The target is a putative transcriptional regulator from Enterobacteriaceae, possibly just one domain of it: MQREDVLGEALKLLELQGIANTTLEMVAERVDYPLDELRRFWPDKEAILYDALRYLSQQIDVWRRQLMLDETQTAEQKVAGTLSGVIGVR

Our starting binder is a nanobody, numbered sequentially along its chain: QVQLQESGGGLVQAGGSLRLSCAASGNTDHIIGSGWYRQAPGKERELVAGIVSLIGTGYADSVKGRFTISRDNAKNTVYLQMNSLKPEDTAVYYCAVPALPTRGSPSAQQYWGQGTQVTVSS

Folding the sequences together gives this model.
Amino acid sequence: MQREDVLGEALKLLELQGIANTTLEMVAERVDYPLDELRRFWPDKEAILYDALRYLSQQIDVWRRQLMLDETQTAEQKVAGTLSGVIGVR
Amino acid sequence: QVQLQESGGGLVQAGGSLRLSCAASGNTDHIIGSGWYRQAPGKERELVAGIVSLIGTGYADSVKGRFTISRDNAKNTVYLQMNSLKPEDTAVYYCAVPALPTRGSPSAQQYWGQGTQVTVSS
């Protein structure tokens, strides 16, 4: 299983149901990969989502540079902010 | 894999408006964004607007405040509302969508529409 495949499925889950409803177990199930093996690369949900959003940002780098997208934060900062919002809703 | 169909182009007087549509079909599961490029005769193709659902929207300086990009997820369709059109906006407009790798398509790709002509007369 390629790293990019895993991160792509994580992004799809984020888009479909948001950070709060996405789990590492769900990503493992979508890519048909043992959870214990996946956890060796990404110990928790925050780790995989952080990498997934960073990967997304890299894939649209041309658009970011040319359009000056309305984003003032790095992928890392965006994940941290979103996770804080989820915790606050709990 | 992904097919894009633009519509809504045409001839309009300066100051007028047009709404472009881009309908996506095929395997749209891993599309991460939608955007519009334009190419005037003798010029390079330029990106004018983009929308990435997990990040936001953006515009080139030349169209900011006049153009608005939006998306109807239920129809897999992206729109470009173009207001206060100028002769300088005359170009072929292309829909473009970046897509992430999938099991059936192991590399990232950008898909393109065939283009729709927008002509703004003085």
């Amino acid at each position: 299983m390629q790293r990019e495949d895993v991160l792509g499925e994580a992004l799809k889950l984020l888009e479909l149901q948001g950070i709060a409803n996405t789990t590492l177990e769900m990503v493992a199930e979508r890519v048909d990969y043992p959870l214990d093996e996946l956890r060796r690369f990404w110990p928790d949900k925050e780790a995989i989502l952080y990498d997934a959003l960073r990967y997304l940002s890299q894939q649209i780098d041309v658009w970011r540079r040319q359009l000056m997208l309305d984003e003032t934060q790095t992928a890392e900062q965006k994940v941290a902010g979103t996770l804080s919002g989820v915790i606050g809703v709990r | 894999q992904v097919q894009l169909q633009e519509s809504g182009g045409g001839l309009v007087q300066a100051g007028g408006s047009l709404r472009l549509s881009c309908a996506a079909s095929g395997n749209t599961d891993h599309i991460i964004g939608s955007g519009w490029y334009r190419q005037a005769p003798g010029k390079e193709r330029e990106l004018v607007a983009g929308i990435v659902s997990l990040i936001g929207t953006g515009y080139a300086d030349s169209v900011k405040g006049r153009f608005t990009i939006s998306r109807d997820n239920a129809k897999n369709t992206v729109y470009l509302q173009m207001n206060s059109l100028k002769p300088e906006d005359t170009a072929v407009y292309y829909c473009a969508v970046p897509a992430l790798p999938t099991r059936g398509s192991p590399s990232a790709q950008q898909y393109w529409g065939q283009g729709t002509q927008v002509t703004v007369s003085s």

The site is mostly helical. The target presents a hydrophobic surface formed by L56, I60 and W63, with K12 and E15 on a neighboring helix and a loop running from L67 to D70. Everything we conclude about binding comes from computed structures, with nothing measured. Each trial mutates the best design so far, which we call the baseline.

## Trial 1: R103M

We begin with R103M in CDR3, and the modelled interaction gets much weaker. The arginine has no steady partner on the target, yet with methionine the binder cannot be placed reliably. The contacts do not explain this loss.

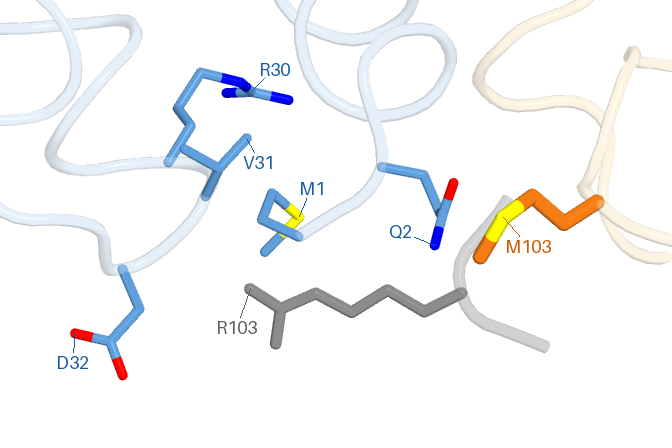
R103M laid onto the baseline pose near target R30, V31 and D32, with the old side chain gray, the new one orange and target residues blue. Dashes in these pictures mark polar contacts in a single prediction; a bond that most other predictions lack is treated as absent in the text.

## Trial 2: G33T

G33T, in CDR1, is computed to be strongly unfavorable. The glycine just grazes target W63, and threonine leaves the binding geometry uncertain. Perhaps there is no room for a branched side chain.

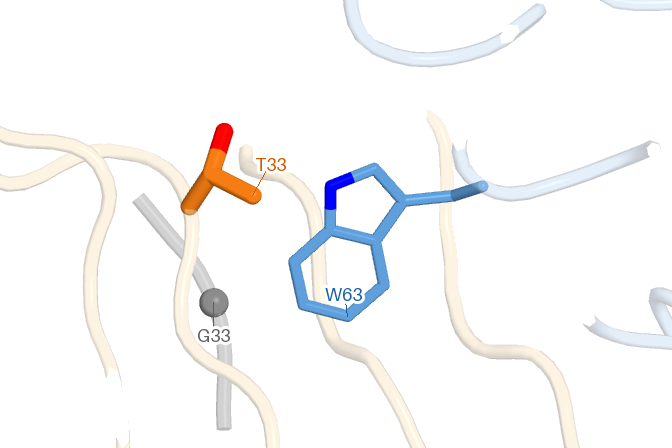
G33T beside target W63.

## Trial 3: G58N

With G58N in CDR2, the modelled interaction weakens sharply. This glycine lies lightly against target L67 and L69, and the variant finds no convincing placement. Asparagine may crowd that loop.

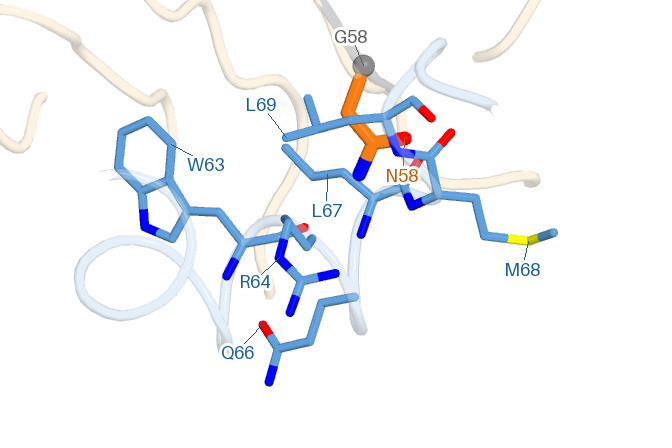
G58N laid onto the baseline pose near target L67, M68 and L69.

## Trial 4: S34D, I55L and L100G

Next come S34D, I55L and L100G, one in each CDR, and together they are computed to be very unfavorable. In the baseline, S34 brushes target W63, I55 rests on target L56 and I60, and L100 meets target Y55 and Q59. The variant has no dependable pose, and we cannot single out a cause.

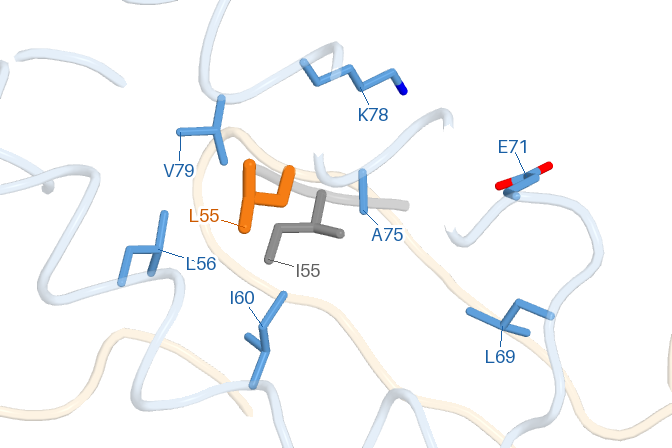
I55L with target L56, I60 and L69.

## Trial 5: P98R and L100V

Pairing P98R with L100V in CDR3 leaves the modelled interaction about the same. Arginine keeps proline's contact with target W63 and adds a hydrogen bond to the backbone of Q59. Valine, like leucine, meets target Y55 and Q59. Binder V52 and L54 lose some packing, which may offset the new bond. We keep the starting design.

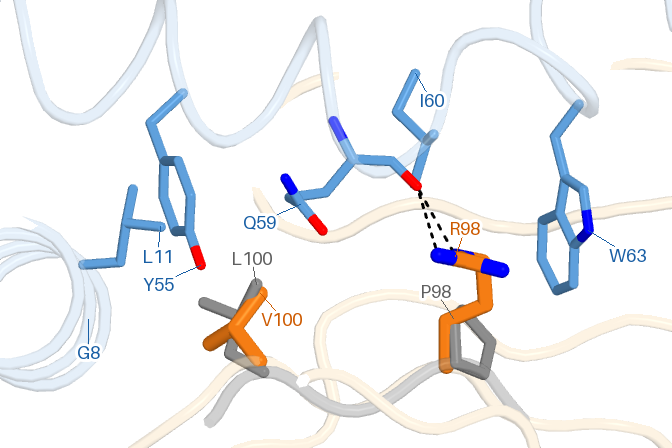
P98R and L100V with target Y55, Q59 and W63.

## Trial 6: L100F

L100F on its own makes the modelled interaction far weaker. Leucine fits against target Y55 and Q59, whereas phenylalanine leaves the binder without a credible position. The rigid ring may be too bulky here.

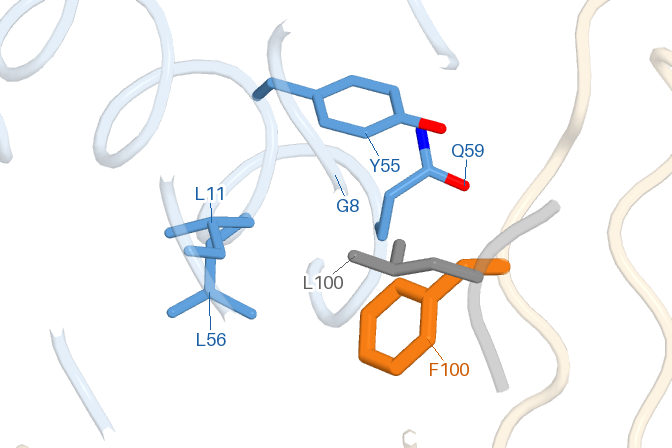
L100F laid onto the baseline pose near target Y55, L56 and Q59.

## Trial 7: G50N, L54N and G56T

The CDR2 combination G50N, L54N and G56T is computed to be highly unfavorable. Both glycines skim the target's loop, while L54 sits among target L11, L14 and L56. After mutation, no reliable complex emerges. A polar amide among those leucines could be costly, but so could either new side chain at the glycines.

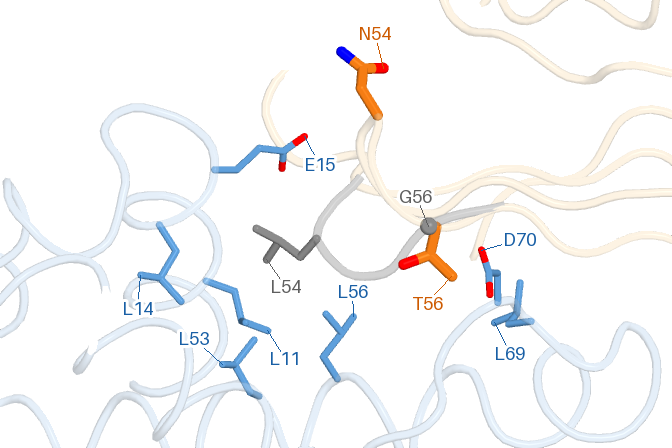
L54N and G56T laid onto the baseline pose near target L11, L14, L56 and L69.

## Trial 8: T57I and P98V

With T57I in CDR2 and P98V in CDR3, the modelled interaction gets stronger. Isoleucine preserves threonine's backbone hydrogen bond with target D70. Valine keeps the contact with target W63 and also reaches I60, plausibly covering more hydrophobic surface.

Elsewhere, binder H30 gains a hydrogen bond to target K12 and binder Y37 settles against W63, although V52 and L54 give up some packing. We cannot divide the credit, and both mutations enter the baseline.

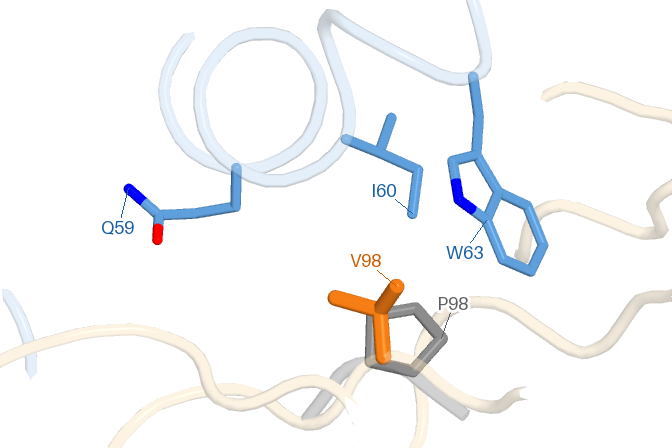
P98V with target Q59, I60 and W63.

## Trial 9: I55G

I55G, in CDR2, weakens the modelled interaction. In the current baseline, isoleucine contacts target L56 and A75 and makes a backbone hydrogen bond to K78. Glycine only grazes target E71 and E76, suggesting that the missing hydrophobic side chain matters.

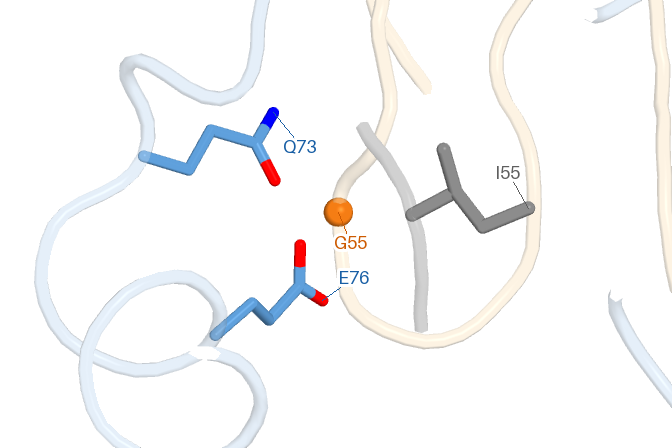
I55G near target Q73 and E76, with the old binder laid onto the new pose.

## Trial 10: S34T and V98Y

Combining S34T in CDR1 with V98Y in CDR3 is computed to be strongly unfavorable. Both original residues border target W63, with valine also touching I60, and the variant's placement is uncertain. Tyrosine may overfill the space, though threonine could also be responsible.

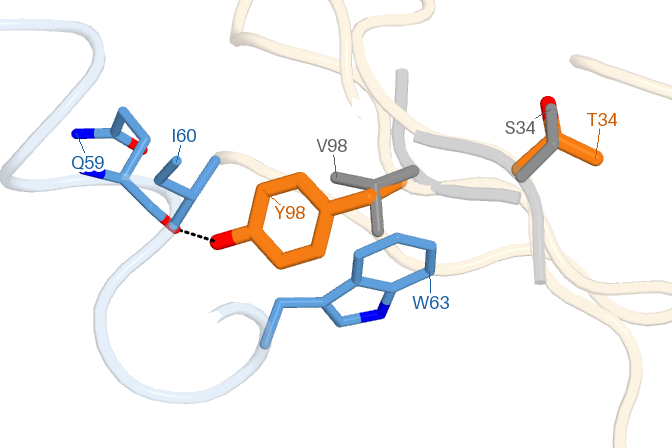
S34T and V98Y with target Q59, I60 and W63.

## Trial 11: I55M

Back in CDR2, I55M is computed to be favorable. Methionine retains target L56 and trades the contacts with A75 and K78 for S57, I60 and R64. Its long, flexible, nonpolar chain probably follows the helix surface better. Binder I32 and V52 also gain packing, while H30 loses its hydrogen bond to target K12. We carry M55 forward.

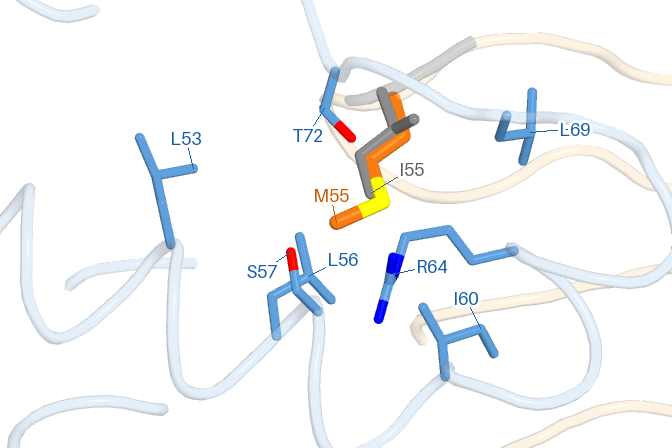
I55M with target L56, S57, I60 and R64.

## Trial 12: M55A

When we try M55A, the modelled interaction gets weaker. Methionine's packing along the helix gives way to a faint touch on target E71. As with glycine, the residue appears too short to reach the hydrophobic surface.

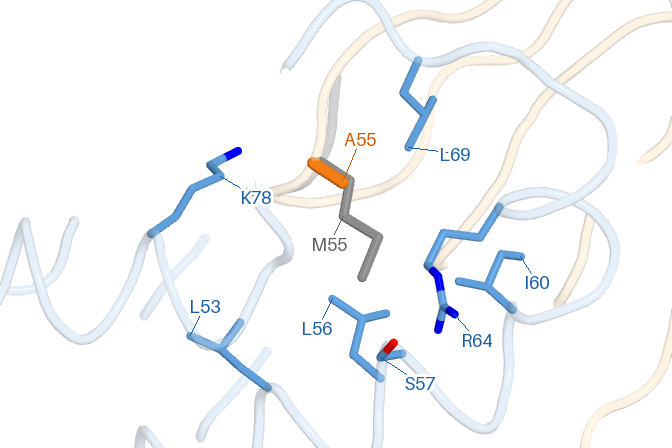
M55A with target L56, S57, I60 and R64.

## Trial 13: H30S, V52I and S105R

H30S, V52I and S105R, one per CDR, together strengthen the modelled interaction. Isoleucine keeps valine's contacts with target I60 and W63 and meets R64 in place of L69. Serine largely gives up histidine's contact with target K12, and binder position 105 has no steady partner before or after.

Binder Y59 gains a backbone hydrogen bond with target M68, while binder S53 loses its bond to target E15. Snugger packing by I52 is a plausible explanation, but no variant isolates it. All three mutations join the baseline.

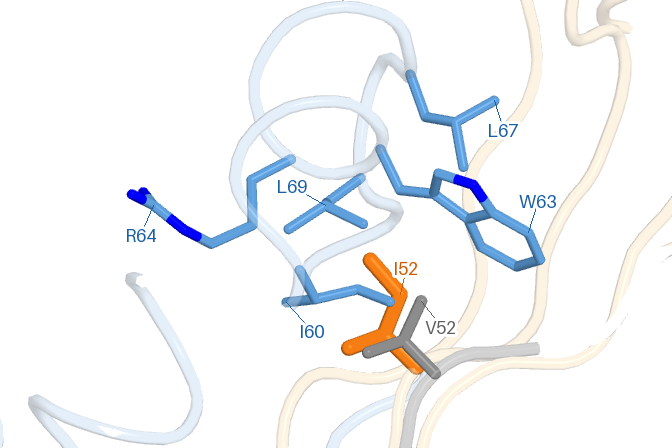
V52I with target I60, W63, R64 and L69.

## Trial 14: I52F

At the same CDR2 position, I52F is computed to be very unfavorable. Phenylalanine still meets target I60 and W63 but exchanges R64 for L67. Although binder S53 regains its hydrogen bond and A96 gains packing, the bond from binder Y59 to target M68 disappears, and M55 and V98 lose some contact. The ring seems to disturb the surrounding fit.

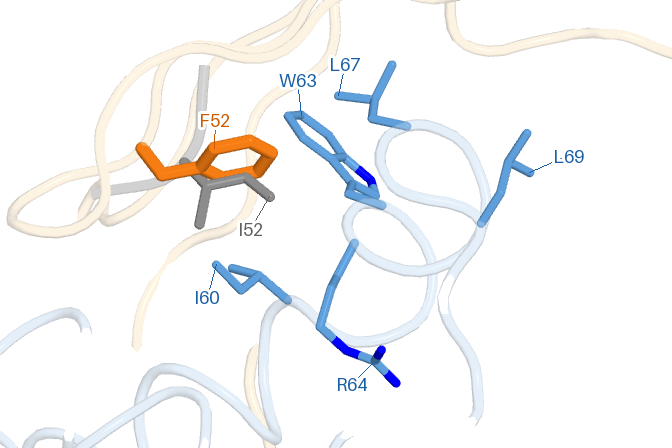
I52F with target I60, W63, R64 and L67.

## Trial 15: A96E

With A96E in CDR3, the modelled interaction gets weaker. Alanine scarcely reaches target W63, whereas glutamate lies against it and forms a hydrogen bond. However, binder Y37 loses both its bond and its packing with W63, and L100 loses target Q59. Tryptophan has only one ring NH to donate, so glutamate may simply displace a better partner.

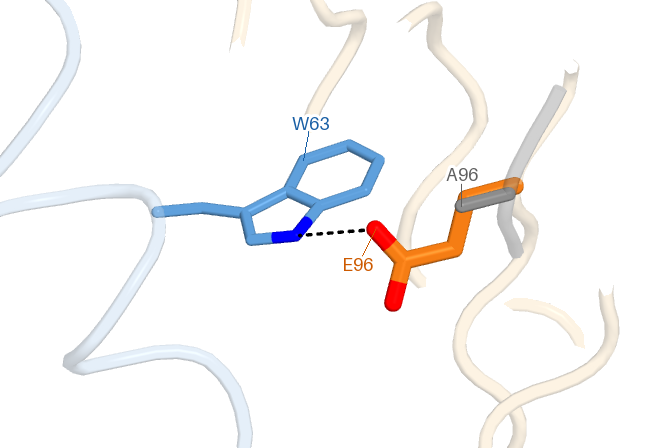
A96E beside target W63.

## Trial 16: L100S

L100S, in CDR3, makes the modelled interaction much weaker. Leucine lies against target Y55 and Q59, but serine holds no steady contact, and binder I32 and I52 also lose packing. Serine is probably too small and polar for this spot.

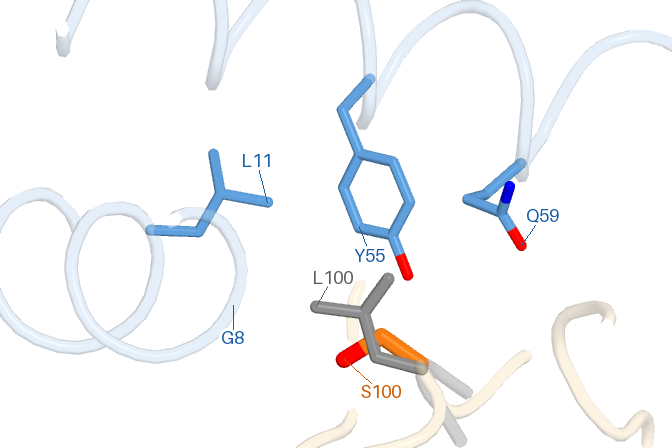
L100S with target Y55 and Q59.

## What the target wants

The best design comes from trial 13 and carries H30S, V52I, I55M, T57I, P98V and S105R: QVQLQESGGGLVQAGGSLRLSCAASGNTDSIIGSGWYRQAPGKERELVAGIISLMGIGYADSVKGRFTISRDNAKNTVYLQMNSLKPEDTAVYYCAVVALPTRGRPSAQQYWGQGTQVTVSS

Its modelled interaction is far stronger than the starting design's, though the predicted interface is only moderately confident.

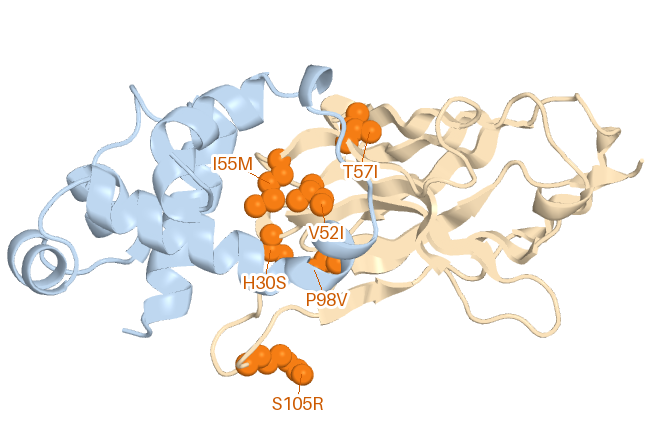
The final complex, with the target pale blue, the binder pale orange and side chains that differ from the start as orange spheres.

The predictions favor medium-sized, nonaromatic hydrophobic side chains over target L56, I60 and W63, supplied here by binder I32, I52, L54, M55 and V98. Methionine is the best option tried at binder position 55. Leucine suits position 100, against target Y55 and Q59, and valine is tolerated there alongside P98R. Framework Y37 and L47 help enclose target W63.

Polar contacts surround this core. Binder I57 and Y59 pair through their backbones with target D70 and M68, and binder D29 and R71 form salt bridges with target K12 and E15, though no trial tests those bridges directly.

The predictions argue against shrinking binder position 55, putting phenylalanine at 52 or 100, putting serine at 100, or competing with Y37 for target W63. They also favor keeping binder G33, G58 and R103, where the single replacements tried are costly despite little or no direct contact.